# Reading a minibinder's interface with a tail terminator

The target was a tail terminator protein from Streptomyces, or possibly one domain of it: MSEPLTWGDIEQAAALIIRAALPPGTRVVNELPADLEKKLPLVQVQIAPGGGDDQVTDTALVDIDTFHSTRTGMWDLARDVRAALLAASGTHVPGARVVIDTVDTTSRPAPVPYGSPAIRRAVATYALTSRAQAPA

The starting design was a 75-residue minibinder: NPEGYGADLTEPETSYRVELAREALRYFRRKLRRAKRDPGVSRREVRKLEKIVRLLRGRLAQLKARRAAQRRAAQ

Backbone model:
Amino acid sequence: MSEPLTWGDIEQAAALIIRAALPPGTRVVNELPADLEKKLPLVQVQIAPGGGDDQVTDTALVDIDTFHSTRTGMWDLARDVRAALLAASGTHVPGARVVIDTVDTTSRPAPVPYGSPAIRRAVATYALTSRAQAPA
Amino acid sequence: NPEGYGADLTEPETSYRVELAREALRYFRRKLRRAKRDPGVSRREVRKLEKIVRLLRGRLAQLKARRAAQRRAAQ
């Protein structure tokens, strides 16, 4: 009997995929830090709550917010994250406890004001389908 | 953090995400209907699309509830 997947496992897998694809100076976080303006560029990865109901296979909505000081940087970061997630379909993520089967875009990156003129934000949502790793 | 989802959103941000969820739901409901009629689409793919639709419905309901609460708090 496979151990049930948790939301943290899928969220962690997404963060690992994104970190591996981005330059070392880009932060990948779950919760936004204080003084966000001084910590750009940054990607926020959040698993959205929803009706997950499978014990073996799980599909979750993952929100990706990309933050940058410029509009061009924001779009480039959003495109890089999208490319990394879509390319991860069917691959084993080193360090993750799950295998990512498929990645579907549910909402393409779109600009969403953050409320500070110094910060540009784009928001996207992806459906990640995953399986628990087979027992060793 | 599922319990923390959307806690930091302003009402305009919540409203924008309501519209994104509604558009996504419309798209995936159409995709699901097409997949059910197409014998070339596996049962596994149909079940995945059904789950995506279910998740988007839940997300839309949750965002609408948050927007309503935000609007009440602003009165």
């Amino acid at each position: 009997m496979s151990e049930p997947l948790t939301w943290g496992d899928i969220e962690q897998a997404a963060a690992l995929i994104i970190r591996a694809a981005l330059p070392p100076g880009t932060r990948v976080v779950n919760e936004l830090p204080a003084d966000l303006e001084k910590k750009l560029p940054l990607v926020q990865v959040q698993i959205a709550p929803g009706g997950g109901d499978d014990q073996v296979t799980d599909t979750a909505l993952v929100d990706i917010d990309t933050f940058h000081s410029t509009r061009t940087g924001m779009w480039d970061l959003a495109r890089d994250v999208r490319a990394a997630l879509l390319a991860a379909s069917g691959t084993h993520v080193p360090g993750a406890r799950v295998v990512i089967d498929t990645v579907d875009t549910t909402s393409r990156p779109a600009p969403v004001p953050y409320g500070s003129p110094a910060i540009r934000r784009a928001v996207a949502t992806y459906a990640l389908t995953s399986r628990a790793q087979a027992p060793a | 953090n599922p319990e923390g989802y959307g806690a930091d959103l302003t009402e305009p941000e919540t409203s924008y995400r309501v519209e994104l969820a509604r558009e996504a739901l419309r798209y995936f409901r159409r995709k699901l209907r097409r997949a059910k009629r197409d014998p070339g689409v596996s049962r596994r793919e149909v079940r995945k699309l059904e789950k995506i639709v279910r998740l988007l419905r839940g997300r839309l309901a949750q965002l609408k509830a948050r927007r309503a609460a935000q609007r009440r708090a602003a009165q």

The binding site lay across the target's β-strands and neighboring loops. It offered a largely nonpolar patch around Ala48, Pro49 and Leu61, several threonines, and the acidic side chains of Asp58, Asp63, Asp65 and Asp104. The binder covered this surface with an N-terminal loop and two helices.

Each step made one substitution in the binder and was compared with the baseline, the best design up to that point. All structures and outcomes here were computed predictions, judged at the interface, rather than measurements.

## Step 1: Leu55Phe

Leu55, in the binder's second helix, rested against target Gly50, Thr59, Ala60 and Leu61. Grafting Leu55Phe onto the baseline greatly loosened its predicted grip. The variant could not be placed on the target with confidence, so its contacts were unknown. The bulky phenyl ring may have been too large for a spot so close to the target's backbone.

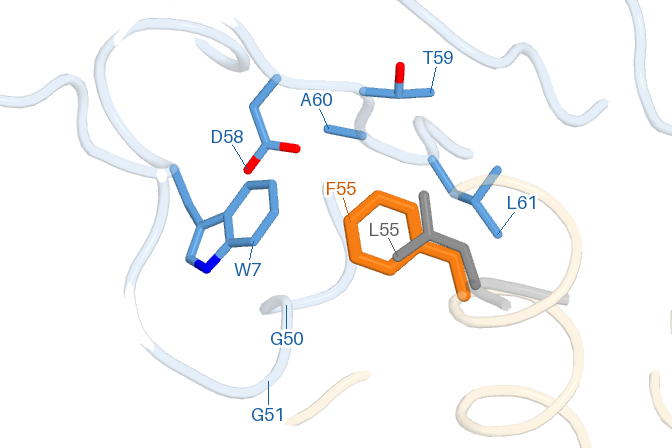
Leu55Phe, with the old side chain in gray, the new one in orange, and target residues including Gly50, Thr59 and Leu61 in blue. The close-ups each come from a single predicted structure, whose polar contacts are dashed; some don't hold up in repeat predictions, and the text doesn't count them.

## Step 2: Arg44Lys

Arg44, in the second helix, formed a salt bridge with target Asp101 while sitting near the positive charge of target Arg131. Arg44Lys was predicted to leave binding about the same, and the baseline stayed. The lysine found no lasting partner. Losing an attraction and a repulsion together may have evened out.

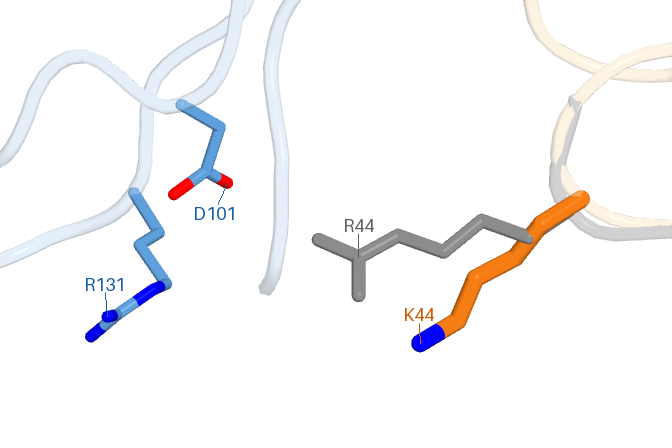
Arg44Lys beside target Asp101 and Arg131.

## Step 3: Arg17Lys

In the first helix, Arg17 paired with target Asp65, touched target Val123 and lay near the like-charged target Arg121. The Arg17Lys variant showed essentially unchanged predicted binding and was not kept. Lysine only grazed target Asp63, Asp65 and Val123, but a positive charge near the aspartates may have been enough.

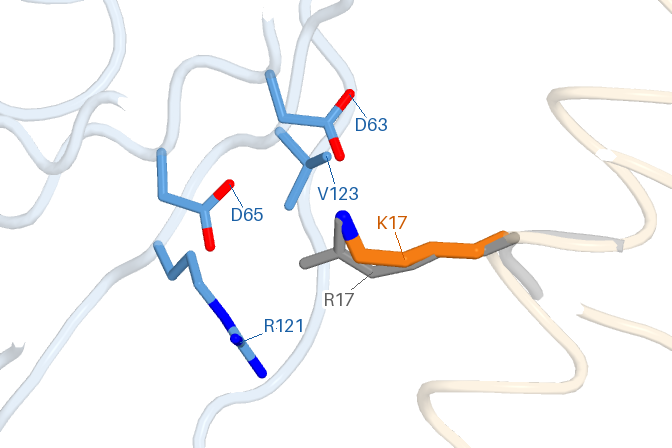
Arg17Lys among target Asp63, Asp65, Arg121 and Val123.

## Step 4: Gln62Phe

Gln62, in the second helix, leaned on target Pro49. When Gln62Phe was introduced, the modelled complex was tighter, and the variant became the baseline.

Phenylalanine met the same proline. Aromatic faces stack well against proline rings, which probably made it a better partner than a polar amide. Elsewhere, binder Tyr5 gained contact with target Gln46, binder Leu55 lost touch with target Gly50, and binder Arg59 lost its hydrogen bond to target Thr125.

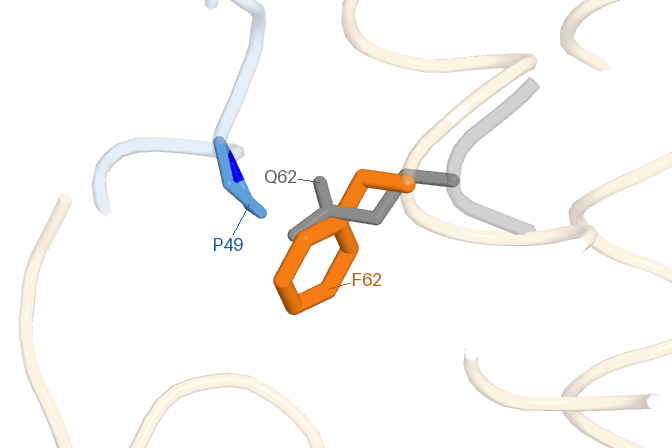
Gln62Phe next to target Pro49.

## Step 5: Arg29Glu

Arg29, in the first helix, had no consistent contact with the target. Adding Arg29Glu to the baseline left its predicted grip much as it was, and the substitution was set aside. Glutamate found no partner either, so the charge reversal was probably too far from the interface to matter.

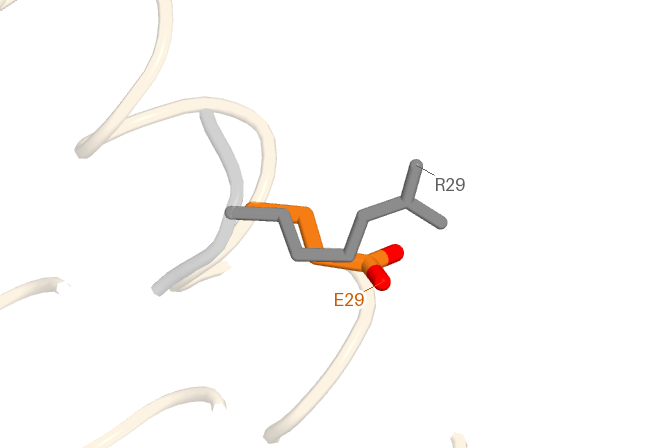
Arg29Glu, with no target residue near enough to draw.

## Step 6: Lys48Arg

Lys48, in the second helix, lay against target Thr102 and formed a salt bridge with target Asp104. Against the baseline, Lys48Arg was predicted to make a far poorer binder. Arginine kept the salt bridge but lost the threonine contact. Charge alone seemed insufficient here, perhaps because arginine's broad, flat tip fitted less well than lysine's compact amine.

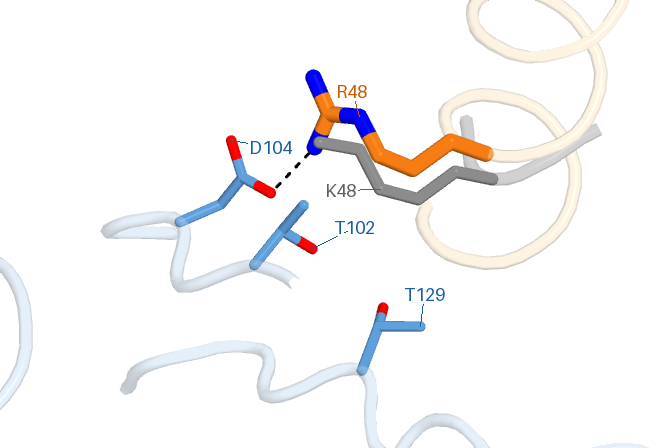
Lys48Arg with target Thr102, Asp104 and Thr129.

## Step 7: Tyr27Lys

Tyr27 sat in the first helix without steadily engaging the target. The Tyr27Lys variant showed better predicted binding and became the baseline, carrying Gln62Phe with it.

The new lysine hydrogen-bonded to the backbone of target Thr105, and binder Lys48 picked up contact with target Thr129. A flexible side chain tipped with a hydrogen-bond donor could probably reach a backbone carbonyl that the rigid tyrosine could not.

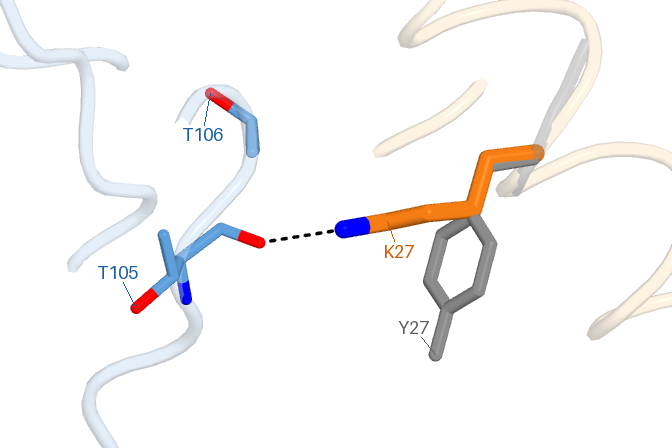
Tyr27Lys alongside target Thr105 and Thr106.

## Step 8: Glu13Asp

Glu13, in the first helix, made a salt bridge with target Arg121. With Glu13Asp, the modelled complex was about as tight as before, so the baseline held.

The shorter acid still reached the arginine, which likely explained the tolerance. Binder Lys27 also gained a hydrogen bond to the backbone of target Thr106, while binder Pro2 and Lys48 lost their respective contacts with target Trp7 and Thr129.

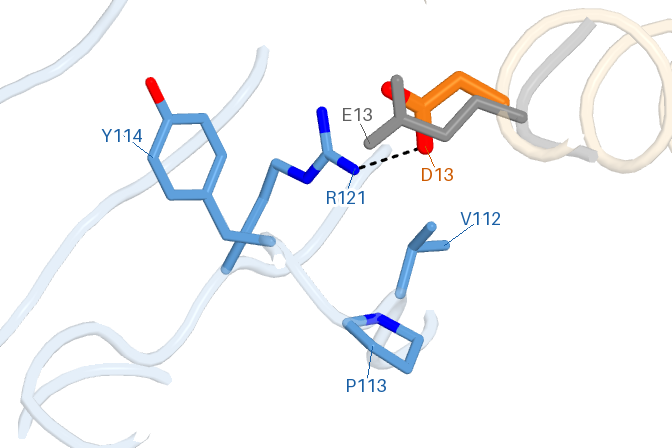
Glu13Asp near target Val112, Pro113, Tyr114 and Arg121.

## Step 9: Arg17Gln

In this baseline, binder Arg17 formed salt bridges with target Asp63 and Asp65, still beside target Val123 and Arg121. Grafting on Arg17Gln sharply loosened the predicted grip.

Glutamine lost the salt bridges and merely brushed target Val123. Binder Glu13 gained contact with target Val112, and binder Pro2 parted from target Trp7. Since lysine had been tolerated here in an earlier baseline, the missing positive charge was the likeliest cause.

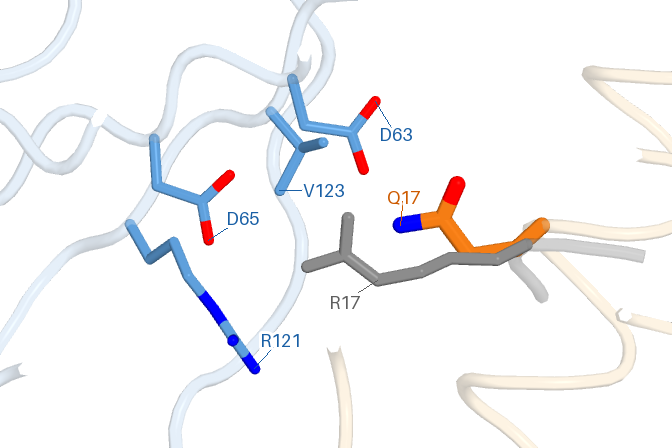
Arg17Gln among target Asp63, Asp65, Arg121 and Val123.

## Step 10: Phe62Pro

Binder Phe62 had rested on target Pro49 since step 4. Phe62Pro was predicted to give a poorer binder than the baseline.

The new proline made no stable contact. Binder Tyr5 and Lys48 lost touch with target Gln46 and Thr129, respectively, although binder Arg59 regained its hydrogen bond to target Thr125. Removing the aromatic ring probably hurt, and proline, which lacks a backbone NH, may also have disturbed the helix.

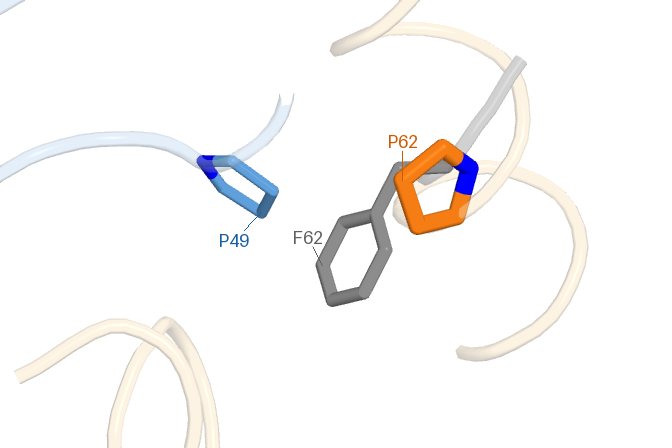
Phe62Pro next to target Pro49.

## Step 11: Tyr5Thr

Tyr5, in the binder's N-terminal loop, touched target Gln46, Ala48, Pro49 and Asp63, and hydrogen-bonded to that aspartate. The Tyr5Thr variant showed roughly unchanged predicted binding and was not adopted.

Threonine only skimmed target Glu31, Gln44 and Gln46, and binder Pro2 lost contact with target Trp7. The contacts did not explain why giving up so much cost so little.

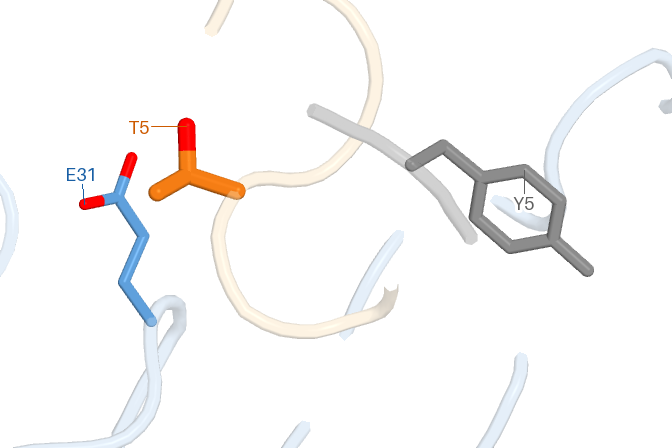
Tyr5Thr near target Glu31, with the old binder laid onto the new pose.

## Step 12: Tyr5Gly

Tyr5Gly removed the same side chain entirely from its place by target Pro49 and Asp63. When it was introduced, the modelled complex was about as tight as the baseline, which stayed in place.

Glycine made only glancing contact with target Gln44 and Gln46, and binder Pro2 again left target Trp7. Other contacts may have compensated: binder Glu13 reached target Val112, while binder Arg59 settled against target Pro49 and hydrogen-bonded to its backbone.

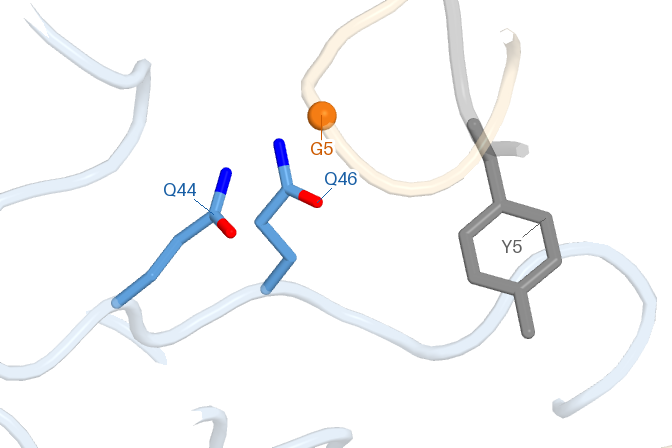
Tyr5Gly near target Gln44 and Gln46, with the old binder overlaid on the new pose.

## Step 13: Leu55His

Binder Leu55 now nestled against target Gly50, Gly51, Thr59, Ala60 and Leu61. Placing Leu55His on the baseline left its predicted grip about the same, and leucine stayed.

Histidine kept these neighbors except the alanine and added a hydrogen bond to the backbone of target Thr59. Its ring, smaller than phenylalanine's and able to bond with the backbone, may have been easier to accommodate.

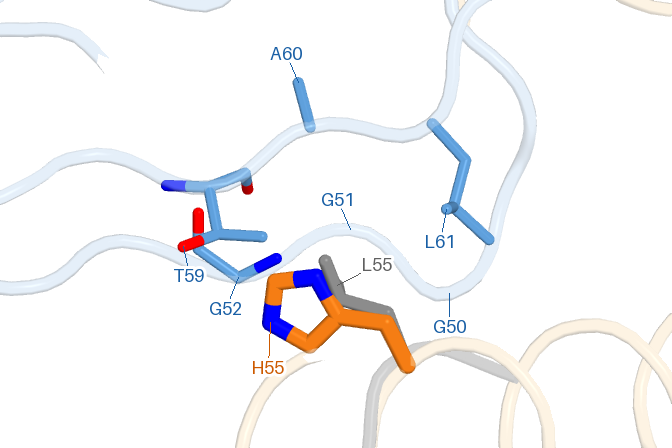
Leu55His against target Gly50 to Gly52 and Thr59 to Leu61.

## Step 14: Leu56Val

Leu56, in the second helix, made a hydrophobic contact with target Leu61. Against the baseline, Leu56Val was predicted to yield a poorer binder.

Valine still touched that leucine, while binder Pro2 lost target Trp7, as it had in several harmless variants. The contacts therefore offered no clear explanation. Valine's shorter reach or its lower preference for helices could have been responsible.

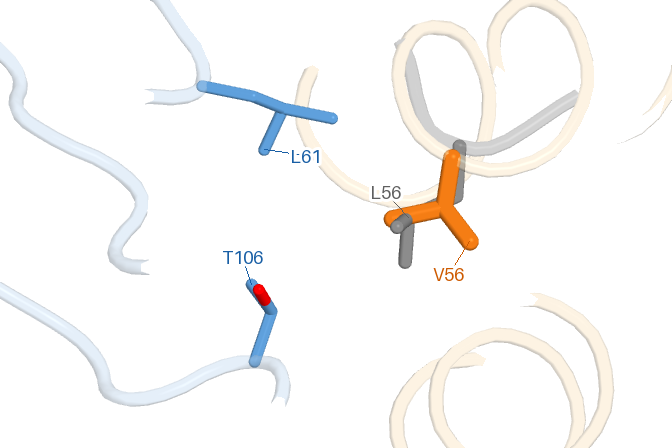
Leu56Val with target Leu61 and Thr106.

## Step 15: Tyr5Ile

Tyr5Ile put a branched hydrocarbon in place of the ring that met target Gln46, Ala48, Pro49 and Asp63. The variant showed about the same predicted binding and was not carried forward.

Isoleucine had no regular partner on the target. Binder Glu13 gained target Val112 as a neighbor and binder Phe62 gained target Gly50, while binder Pro2 lost target Trp7 and binder Arg17 lost its salt bridge to target Asp63. Together with threonine and glycine, this suggested that the design depended little on the side chain at position 5.

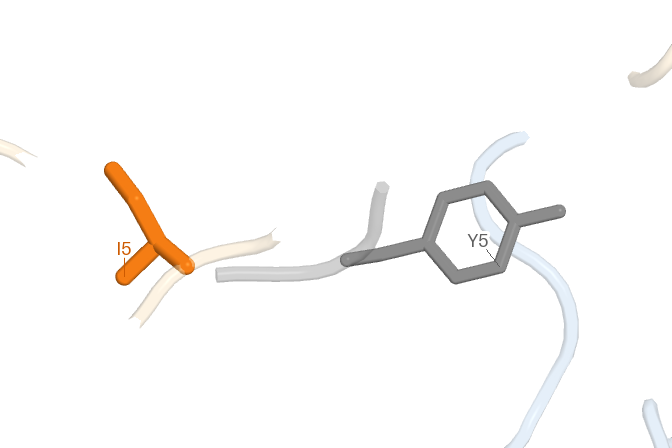
Tyr5Ile, with the old binder laid onto the new pose and no target residue near enough to draw.

## Step 16: Arg59Tyr

Arg59, in the second helix, lay across target Ala48 and Leu61 and formed a salt bridge with target Asp63. When Arg59Tyr was introduced, the modelled complex was tighter, and the variant became the baseline.

Tyrosine gave up the salt bridge but covered target Ala48, Pro49 and Leu61, while binder Tyr5 lost contact with that alanine. An aromatic ring probably suited this nonpolar patch better than a charged group, particularly with binder Arg17 still paired to target Asp63.

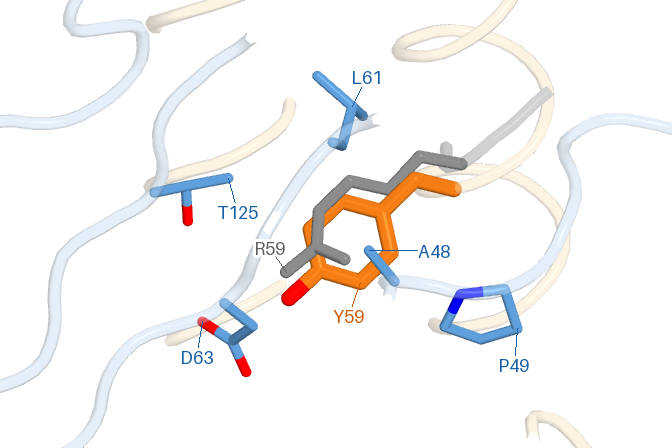
Arg59Tyr among target Ala48, Pro49, Leu61, Asp63 and Thr125.

## Step 17: Leu55Val

In the new baseline, binder Leu55 touched target Gly51, Thr59, Ala60 and Leu61. Grafting on Leu55Val left the predicted grip essentially unchanged, so leucine was retained.

Valine traded target Ala60 for target Gly50, and binder Lys48 traded target Thr129 for target Thr102. Binder Tyr5 and Lys51 also gained packing against target Ala48 and Asp58, respectively. The result fitted the idea that position 55 accepted varied side chains up to a size limit.

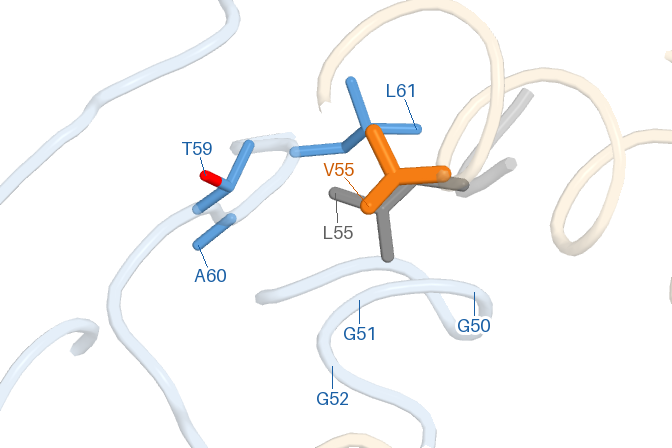
Leu55Val against target Gly50 to Gly52 and Thr59 to Leu61.

## The final design

The best design overall came from step 16 and combined Tyr27Lys/Arg59Tyr/Gln62Phe. It was predicted to bind far better than the start, with a confidently modelled interface.

Its sequence was: NPEGYGADLTEPETSYRVELAREALRKFRRKLRRAKRDPGVSRREVRKLEKIVRLLRGYLAFLKARRAAQRRAAQ

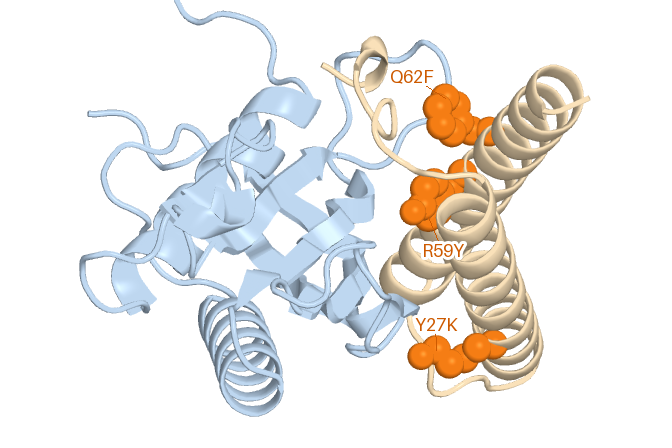
The final complex, with the target in pale blue, the binder in pale orange and the side chains that differ from the start as orange spheres.

## What this target wants from a binder

The predictions favored aromatic side chains at binder positions 59 and 62, over the patch formed by target Ala48, Pro49 and Leu61. Next to them, leucine was preferred to valine at position 56, while position 55 accepted leucine, valine or histidine.

Around that core, they favored a positive charge at binder position 17 facing target Asp63 and Asp65, lysine at 48 facing target Asp104, and lysine at 27 reaching the backbone of target Thr105. Binder positions 5, 29 and 44 tolerated the substitutions tried, and either acid served at 13.

The changes to avoid most, by these predictions, were phenylalanine at binder position 55, arginine at 48 and loss of the charge at 17, followed by valine at 56 and proline at 62.